# Designing a minibinder against SecB

The target was the preprotein translocase subunit SecB from an unclassified Cellulomonas.

Target sequence: MAEPSADVRALVPLALLDELTFVELHAVRRLDVAAPDDVEITPQYTLDAGTSDDATRFRIVLSVALDLGVGDVRVAVAAYYTAQDGAPTLSQALVVEYANEVGVMTMLPFLRQGIADVTQRVFGTPLLMPVMPRGSLAFPVPV

Starting binder sequence: SRVSKVILPIEEDSEDEDYYEAVITFFDENGEVIGEVPVLIRKDATIAEILRIIMEELEKFLAEQ

Modelled complex:
């Protein structure tokens, strides 16, 4: 198990979650696609990390895209934070470390529910993405 | 290991009148097989039902890691 950096350990108790919201809820059924030879699911997770100009706030956007052959699903959740006094200097690298340690796990249940909601509406049954163990979804930290 | 792709082949021939015998295959980010789960799929299953089965088996696979 990788050990968190001193900076991310210091940030965790000082990061206040201000808002958590969906920024994309998308599903479409392809009506003109012939039946496929197999069923293939390739989830594509992405993370976007940003900081405010004065380095007092940061944002994490966690997205998933599913190409199901018979349709597409995309869901994105954004989490906005304030870094309290005494927090380490924010950088994109630190925010990505924070996401890997805490933020992704906070956001995954909302992503899962968003996927279930749009798939229920468009495909007639909720698709429940698996519960992800800690550390099973992590993103490269920029240099 | 992370599962980056899951495939379930749709069989055209099967000895059983009611079911396809199939194997769900899990792949990592390098395209290597990291798990295989035999399943029985009703021949009249909808795509939505097949997707649900795949997701249930994926969750079990990840929980066992």
């Amino acid at each position: 198990m990788a050990e968190p950096s001193a900076d991310v350990r210091a940030l965790v108790p000082l990061a206040l979650l201000d808002e958590l919201t969906f920024v994309e809820l998308h599903a479409v059924r392809r009506l003109d696609v012939a039946a496929p030879d197999d069923v293939e699911i390739t989830p594509q997770y992405t993370l976007d990390a940003g900081t405010s100009d004065d380095a007092t706030r940061f944002r994490i956007v966690l997205s998933v895209a599913l190409d199901l052959g018979v349709g597409d699903v995309r869901v994105a959740v954004a989490a906005y934070y304030t870094a309290q006094d005494g927090a380490p200097t924010l950088s994109q690298a630190l925010v990505v470390e924070y996401a890997n340690e805490v933020g992704v796990m906070t956001m995954l249940p909302f992503l899962r529910q968003g996927i279930a909601d749009v798939t229920q509406r468009v495909f007639g049954t909720p698709l429940l993405m698996p519960v992800m163990p800690r550390g099973s979804l992590a993103f490269p930290v920029p240099v | 290991s992370r599962v980056s792709k899951v495939i379930l082949p749709i069989e055209e021939d099967s000895e059983d009148e009611d079911y396809y015998e199939a194997v769900i295959t899990f792949f990592d980010e390098n395209g290597e097989v990291i798990g295989e789960v035999p399943v029985l799929i009703r021949k009249d299953a909808t795509i939505a039902e097949i997707l649900r089965i795949i997701m249930e088996e994926l969750e079990k696979f990840l929980a066992e890691q």

All structures and binding changes described here were predicted by computation, and none was observed experimentally.

## The binder's strand and helix

The first variant combined V6M, I50R and L51I. In the binder's first strand, V6 made a backbone hydrogen bond with target I41. In its helix, I50 rested on target V39, and L51 on target I41, L68 and L127.

The resulting complex was predicted to be tighter than that of the starting design. M6 kept the backbone bond and added side-chain contact with target I41 and P43, R50 stayed against V39, and I51 reached V39 as well. Fuller coverage of this hydrophobic patch may have helped, although no substitution was isolated. The variant became the parent, meaning the best design so far, on which further substitutions were made.

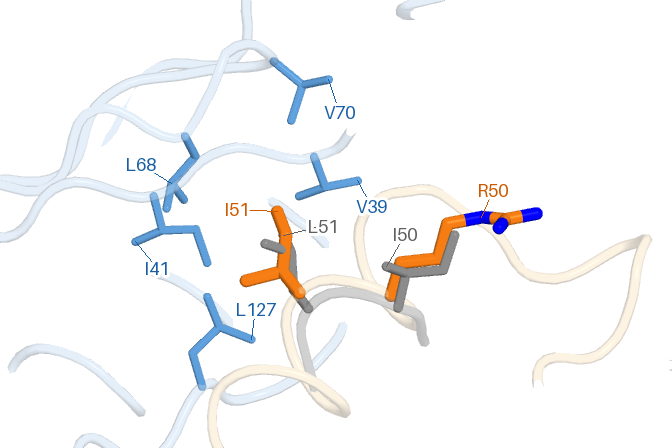
Binder substitutions L51I and I50R beside target V39, I41, L68 and L127, with old side chains in gray, new ones in orange and target residues in blue. Only one of the repeated predictions is pictured each time, with dashes for its possible hydrogen bonds; the text goes by what most predictions agree on, which may be fewer bonds.

L58K changed a helix leucine that lay against target P130. Relative to the parent, predicted binding deteriorated sharply, and the binder could no longer be placed reliably on the target. A proline ring offers a nonpolar surface, which probably suited leucine far better than a charged lysine.

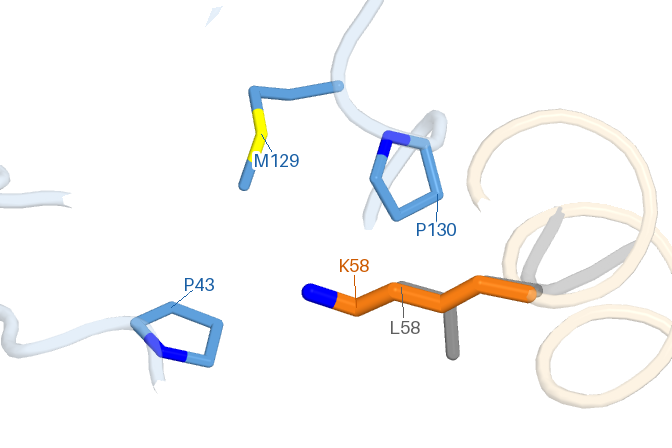
Binder L58K, overlaid on the parent's pose, near target P43, M129 and P130.

R2K, M6R and R52K came together. Binder R2, in a loop, only grazed target S136 to A138, and helix residue R52 grazed T125 to L127, whereas M6 sat against target I41 and P43. Against the parent, this variant lost heavily on predicted affinity and gave no dependable structure of the complex. M6R was the likeliest cause, since it put a charge on a nonpolar contact, but the other two could not be cleared.

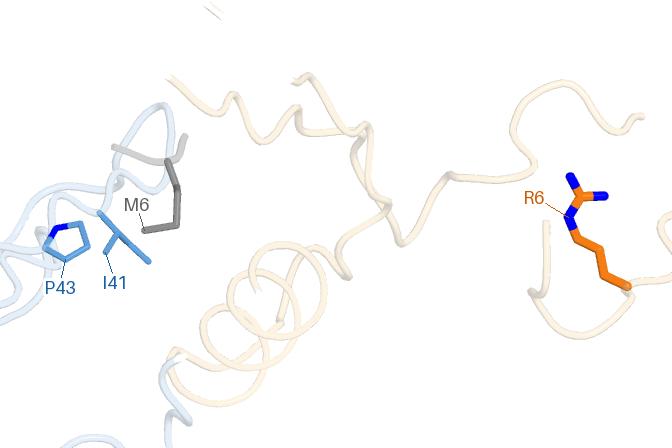
Binder M6R, overlaid on the parent's pose, with target I41 and P43.

I7K and L8F altered neighbours in the strand. I7 leaned on target D38 and E40, while the backbone of L8 paired with that of target V39. The complex was expected to be much looser than the parent's, and its geometry was uncertain. Lysine might seem a good partner for two acidic residues, but either it was not, or the bulky phenylalanine outweighed any benefit.

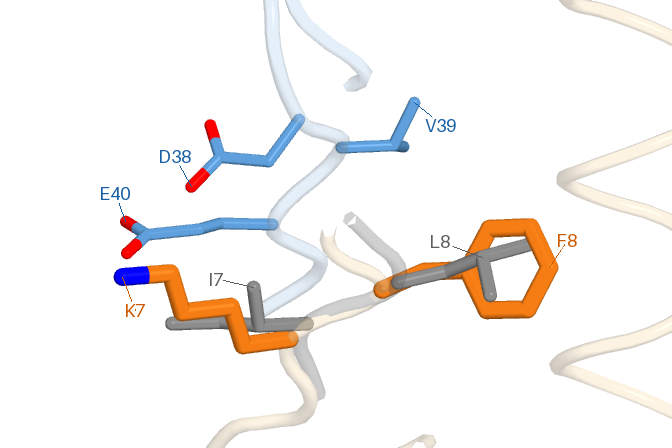
Binder I7K and L8F alongside target D38, V39 and E40.

## The helix against target L127 and L128

R52Q replaced the helix arginine that skimmed target T125, P126 and L127. Modelled binding improved relative to the parent. Q52 formed a hydrogen bond to the backbone of target L128, and binder L62 gained contact with target M132. The shorter, neutral amide apparently had the reach to meet a backbone group that arginine had left unused. R52Q was carried forward.

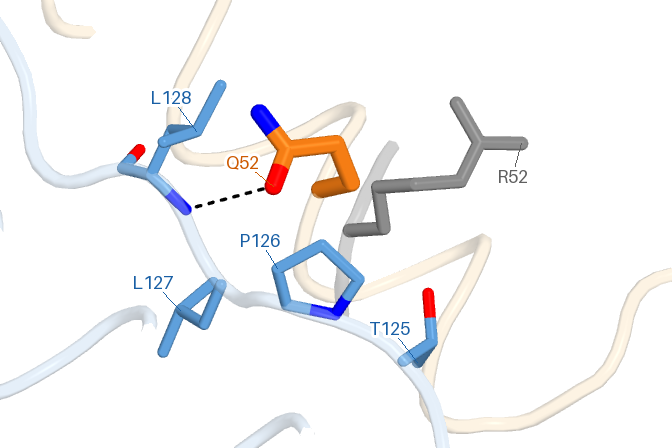
Binder R52Q next to target T125, P126, L127 and L128.

I51F put an aromatic ring where the helix isoleucine nestled among target I41, L68 and L127. Against the parent, the variant lost by a wide margin on computed affinity. F51 touched the same residues and also V39, but the bond from binder Q52 to target L128 disappeared. The larger ring may have shifted the helix, so that a local gain in contact cost a hydrogen bond next door.

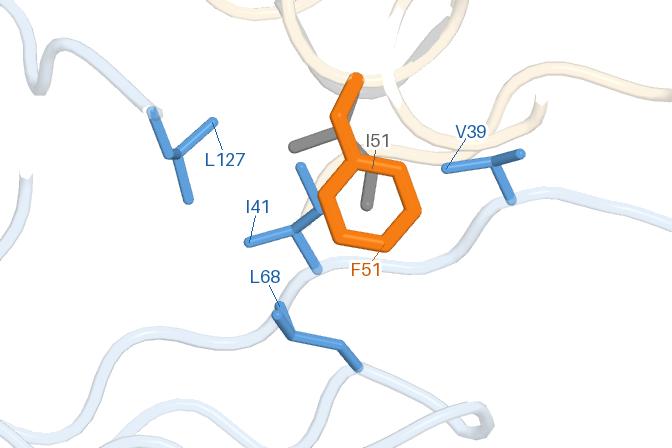
Binder I51F among target V39, I41, L68 and L127.

## The strand along target V39 and E40

The next variant carried K5E and I47V. Strand residue K5 formed a salt bridge with target E40, and helix residue I47 touched target V70. The complex was predicted to be far looser than the parent's, with no trustworthy binding mode. Charge reversal would set two carboxylates side by side, a plausible cause, although trimming residue 47 may also have contributed.

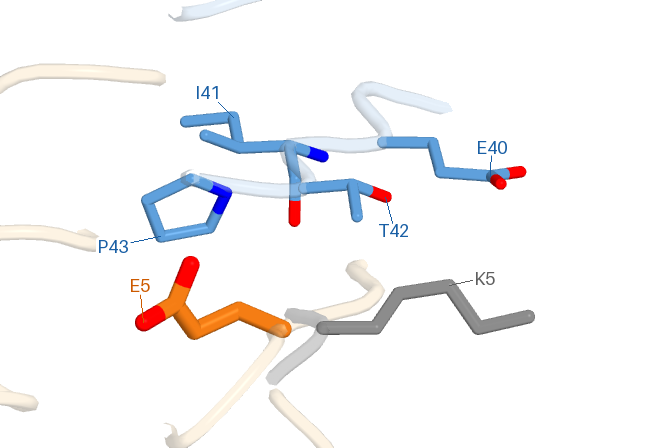
Binder K5E, overlaid on the parent's pose, near target E40, I41, T42 and P43.

L8H changed only the strand residue whose backbone bonded to target V39. Relative to the parent, predicted binding fell steeply, and no clear arrangement of the two chains emerged. Histidine has the same backbone groups as leucine, so the side chain evidently mattered too. Leucine may have helped hold the strand in place in a way that rings could not, which would also fit the earlier variant containing L8F.

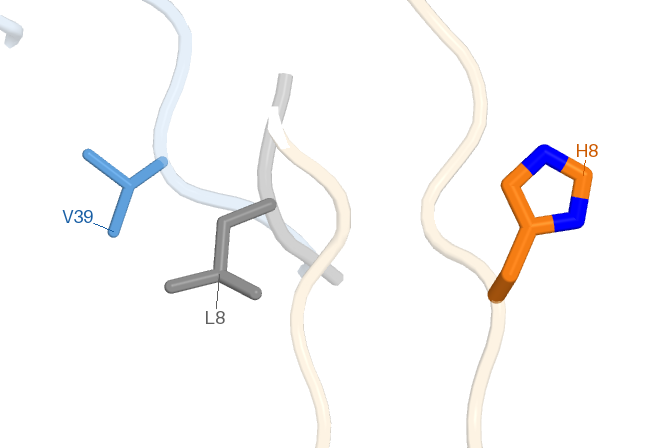
Binder L8H, overlaid on the parent's pose, beside target V39.

K5L exchanged the lysine that lay along target E40 and paired with its charge for a neutral, hydrophobic residue. This variant lost badly to the parent on expected affinity, and its position on the target was unresolved. Since leucine introduces no charge repulsion, the result suggested that losing the lysine and its salt bridge was damaging in itself.

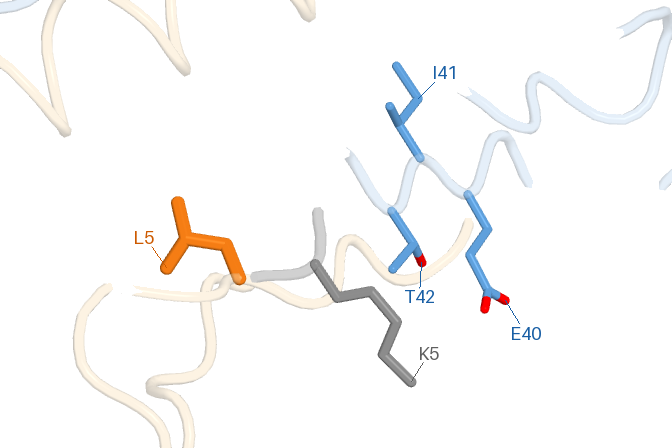
Binder K5L, overlaid on the parent's pose, with target E40, I41 and T42.

## The helix along target L127 to V131

R2H, I51Y and E59V were made together. In this parent, binder R2 touched target L137 and bonded to the backbone of A138. I51 sat among target I41, L68 and L127, and helix residue E59 lay against target P130 and V131, bonding to the latter's backbone.

The modelled complex was much looser than the parent's and too uncertain for contacts to be read. Tyrosine may have crowded position 51, as suspected for phenylalanine, and a valine side chain cannot make the hydrogen bond of E59. The share of each substitution remained unknown.

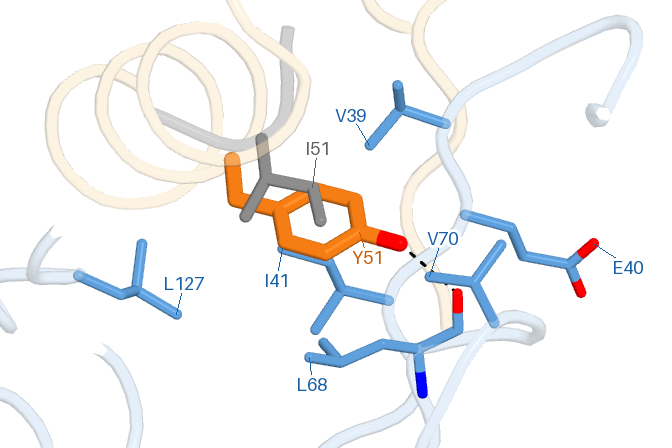
Binder I51Y amid target V39, I41, L68, V70 and L127.

M55F altered a mid-helix methionine that contacted target I41, L127 and M129. Relative to the parent, computed binding improved. F55 retained those partners and extended to target L128 and P130, while a few contacts elsewhere came and went. This broad nonpolar surface seemed to have room for a flat, rigid ring, unlike the site one helical turn away at binder position 51. M55F joined the parent.

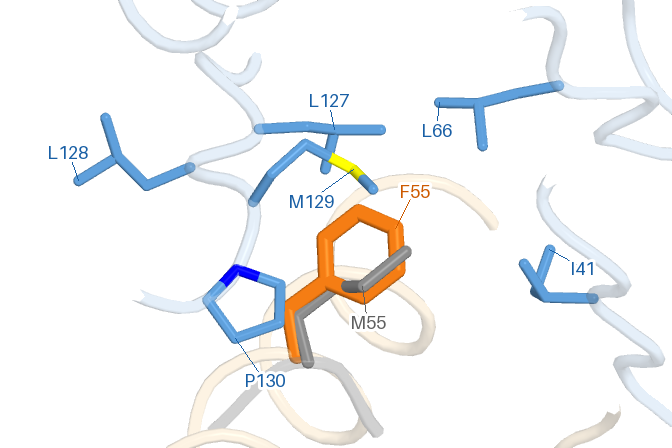
Binder M55F against target I41, L127, L128, M129 and P130.

## Around target A35 to E40

I7P placed proline in the strand, where isoleucine had contacted target D38 and E40. Against the parent, the variant lost severely on predicted affinity and yielded no credible bound structure. Proline lacks an amide hydrogen and restricts the backbone, so it probably distorted the strand between binder residues 6 and 8, both of which paired with the target.

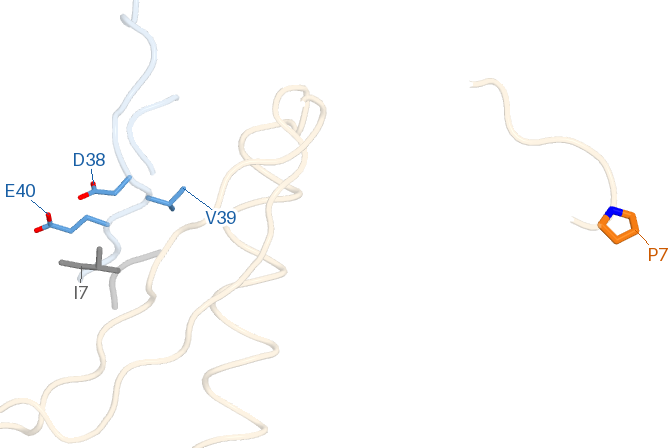
Binder I7P, overlaid on the parent's pose, beside target D38, V39 and E40.

Another variant combined I7V, E12K and I47Y. Binder I7 lay on target D38 and E40, loop residue E12 had no lasting target contact, and I47 touched target P36, V39 and V70. The complex was predicted to be tighter than the parent's.

V7 kept contact with target E40, and K12 formed a salt bridge with target D37. Y47 held the old contacts, added target A35 and L68, and hydrogen-bonded to the L68 backbone. Nearby, binder I10 traded its bond with target D37 for one with D38, and binder R50 bonded to the D37 backbone. Both the complementary charge and tyrosine's pairing of a ring with a hydroxyl were plausible contributors, but their effects could not be separated. All three substitutions were kept.

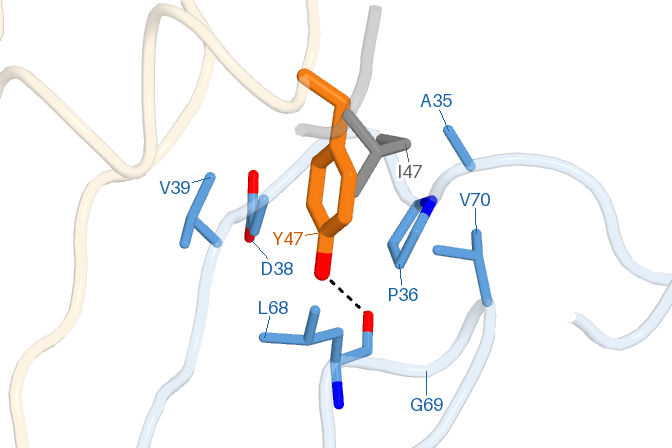
Binder I47Y with target A35, P36, V39, L68 and V70.

## Polar contacts of the helix and strand

V7F, Q52E and E59R followed. Binder V7 touched target E40, Q52 bonded to the backbone of target L128, and E59 rested on target P130 and V131 while bonding to the V131 backbone. Relative to the parent, expected binding deteriorated greatly.

F7 reached target D38 as well as E40, E52 turned to bond with target T125, and R59 bonded to the L128 backbone instead of V131. Binder L62 left target M132 and P133 for P130. The new hydrogen bonds apparently did not make up for the old arrangement, although no single substitution could be blamed.

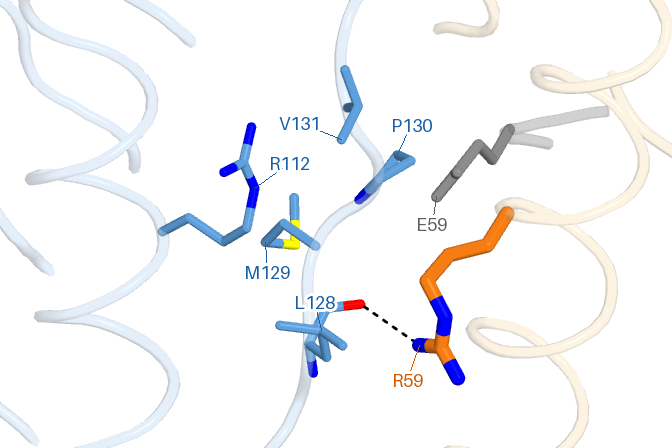
Binder E59R near target R112, L128, P130 and V131.

M6I, P9K and E17P changed the strand and two loop positions. M6 paired with target I41 and touched both I41 and P43, P9 only brushed target D38, and E17 had no consistent partner. Against the parent, the variant roughly tied on modelled affinity. I6 preserved the backbone bond and the P43 contact, K9 settled against D38, and P17 still made no regular contact. The helix gained some nonpolar contacts, but the salt bridges of binder K5 and K12 were lost. Gains and losses may have cancelled, so the K5 bridge was not indispensable in every setting. The parent was retained.

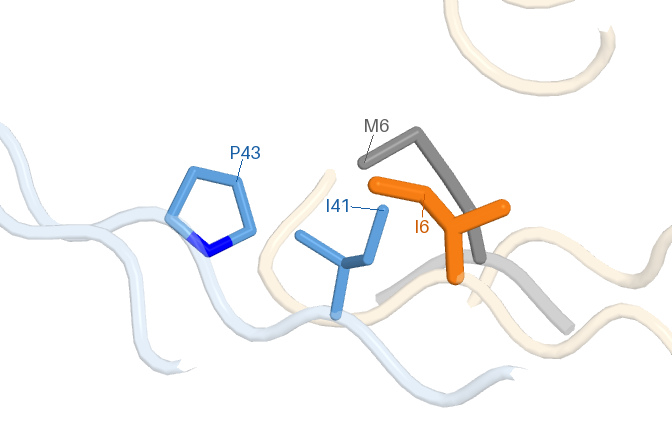
Binder M6I beside target I41 and P43.

E59N shortened and neutralised the helix residue that lay on target P130 and V131 and bonded to the V131 backbone. The complex was computed to be far looser than the parent's. N59 touched only P130, binder Q52 moved its hydrogen bond from target L128 to T125, and binder L62 lost target M132. Asparagine was probably unable to reach V131. The longer arginine had also lost that bond, suggesting that both the length and the chemistry of glutamate helped seat the helix.

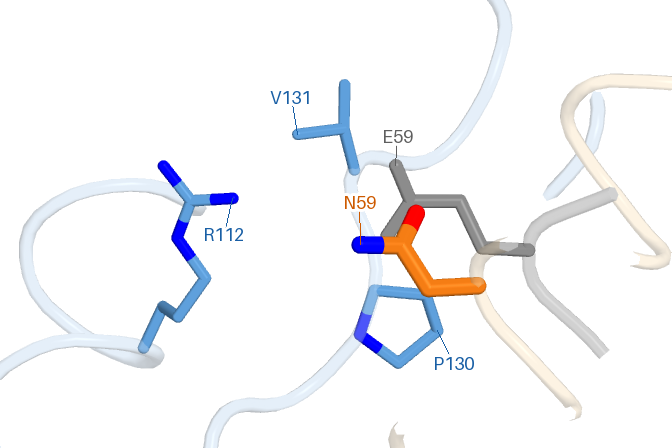
Binder E59N with target R112, P130 and V131.

## The edges of the interface

I54V and A63F both lay in the helix. I54 contacted target V39, and A63, near the binder's C terminus, scarcely reached target P133. Relative to the parent, predicted binding improved. V54 still touched V39, while F63 spread across target V131, M132 and P133. The added nonpolar contact made A63F the likelier source of the gain, though it was not tested alone. Both substitutions passed into the parent.

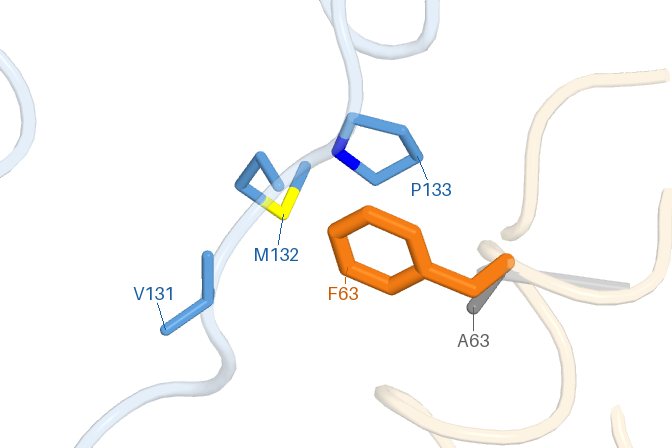
Binder A63F against target V131, M132 and P133.

S4N changed a strand residue that made only glancing contact with target I41, T42 and P43. The variant came out about level with the parent on predicted affinity. N4 remained just as peripheral, presumably leaving its amide little to engage, and the substitution was not adopted.

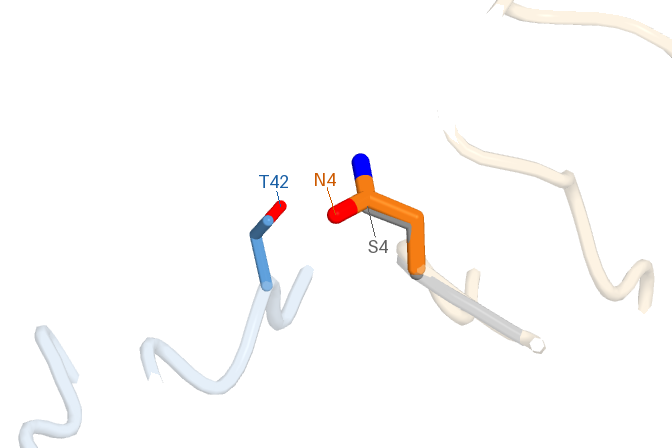
Binder S4N near target T42.

## The interface as a whole

The best design carried V6M, I7V, E12K, I47Y, I50R, L51I, R52Q, I54V, M55F and A63F. It was predicted to bind far better than the starting design, and its interface was modelled with confidence.

Final binder sequence: SRVSKMVLPIEKDSEDEDYYEAVITFFDENGEVIGEVPVLIRKDATYAERIQIVFEELEKFLFEQ

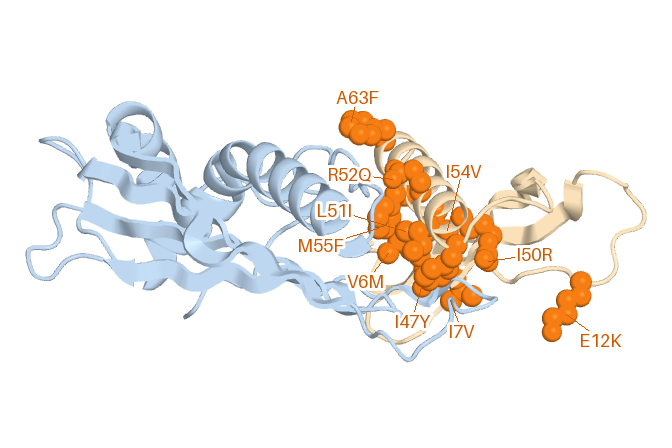
The whole final complex, with the target in pale blue, the binder in pale orange and side chains that differ from the start as orange spheres.

The predictions favored a binder strand whose residues 6 and 8 paired with the backbone of target I41 and V39. A nonpolar side chain suited position 6, valine or isoleucine suited 7, and leucine suited 8. Lysines at binder positions 5 and 12 complemented target E40 and D37.

Along the helix, they favored hydrophobic residues matched to the available space: a compact aliphatic side chain at 51, phenylalanine at 55 and leucine at 58. Tyrosine at 47 and phenylalanine at 63 extended the contact at either end, although these, like K12, were supported only in combination with other substitutions. Binder Q52 and E59 supplied hydrogen bonds to the target backbone at L128 and V131.

Single substitutions argued against leucine in place of K5, proline at 7, histidine at 8, phenylalanine at 51, lysine at 58 and asparagine at 59. Combined variants also cast suspicion on an acid at 5, a charge at 6, other rings at 8 and 51, and other replacements for E59. Overall, the predictions favored added nonpolar contact where it left the strand pairing and the helix's hydrogen bonds intact.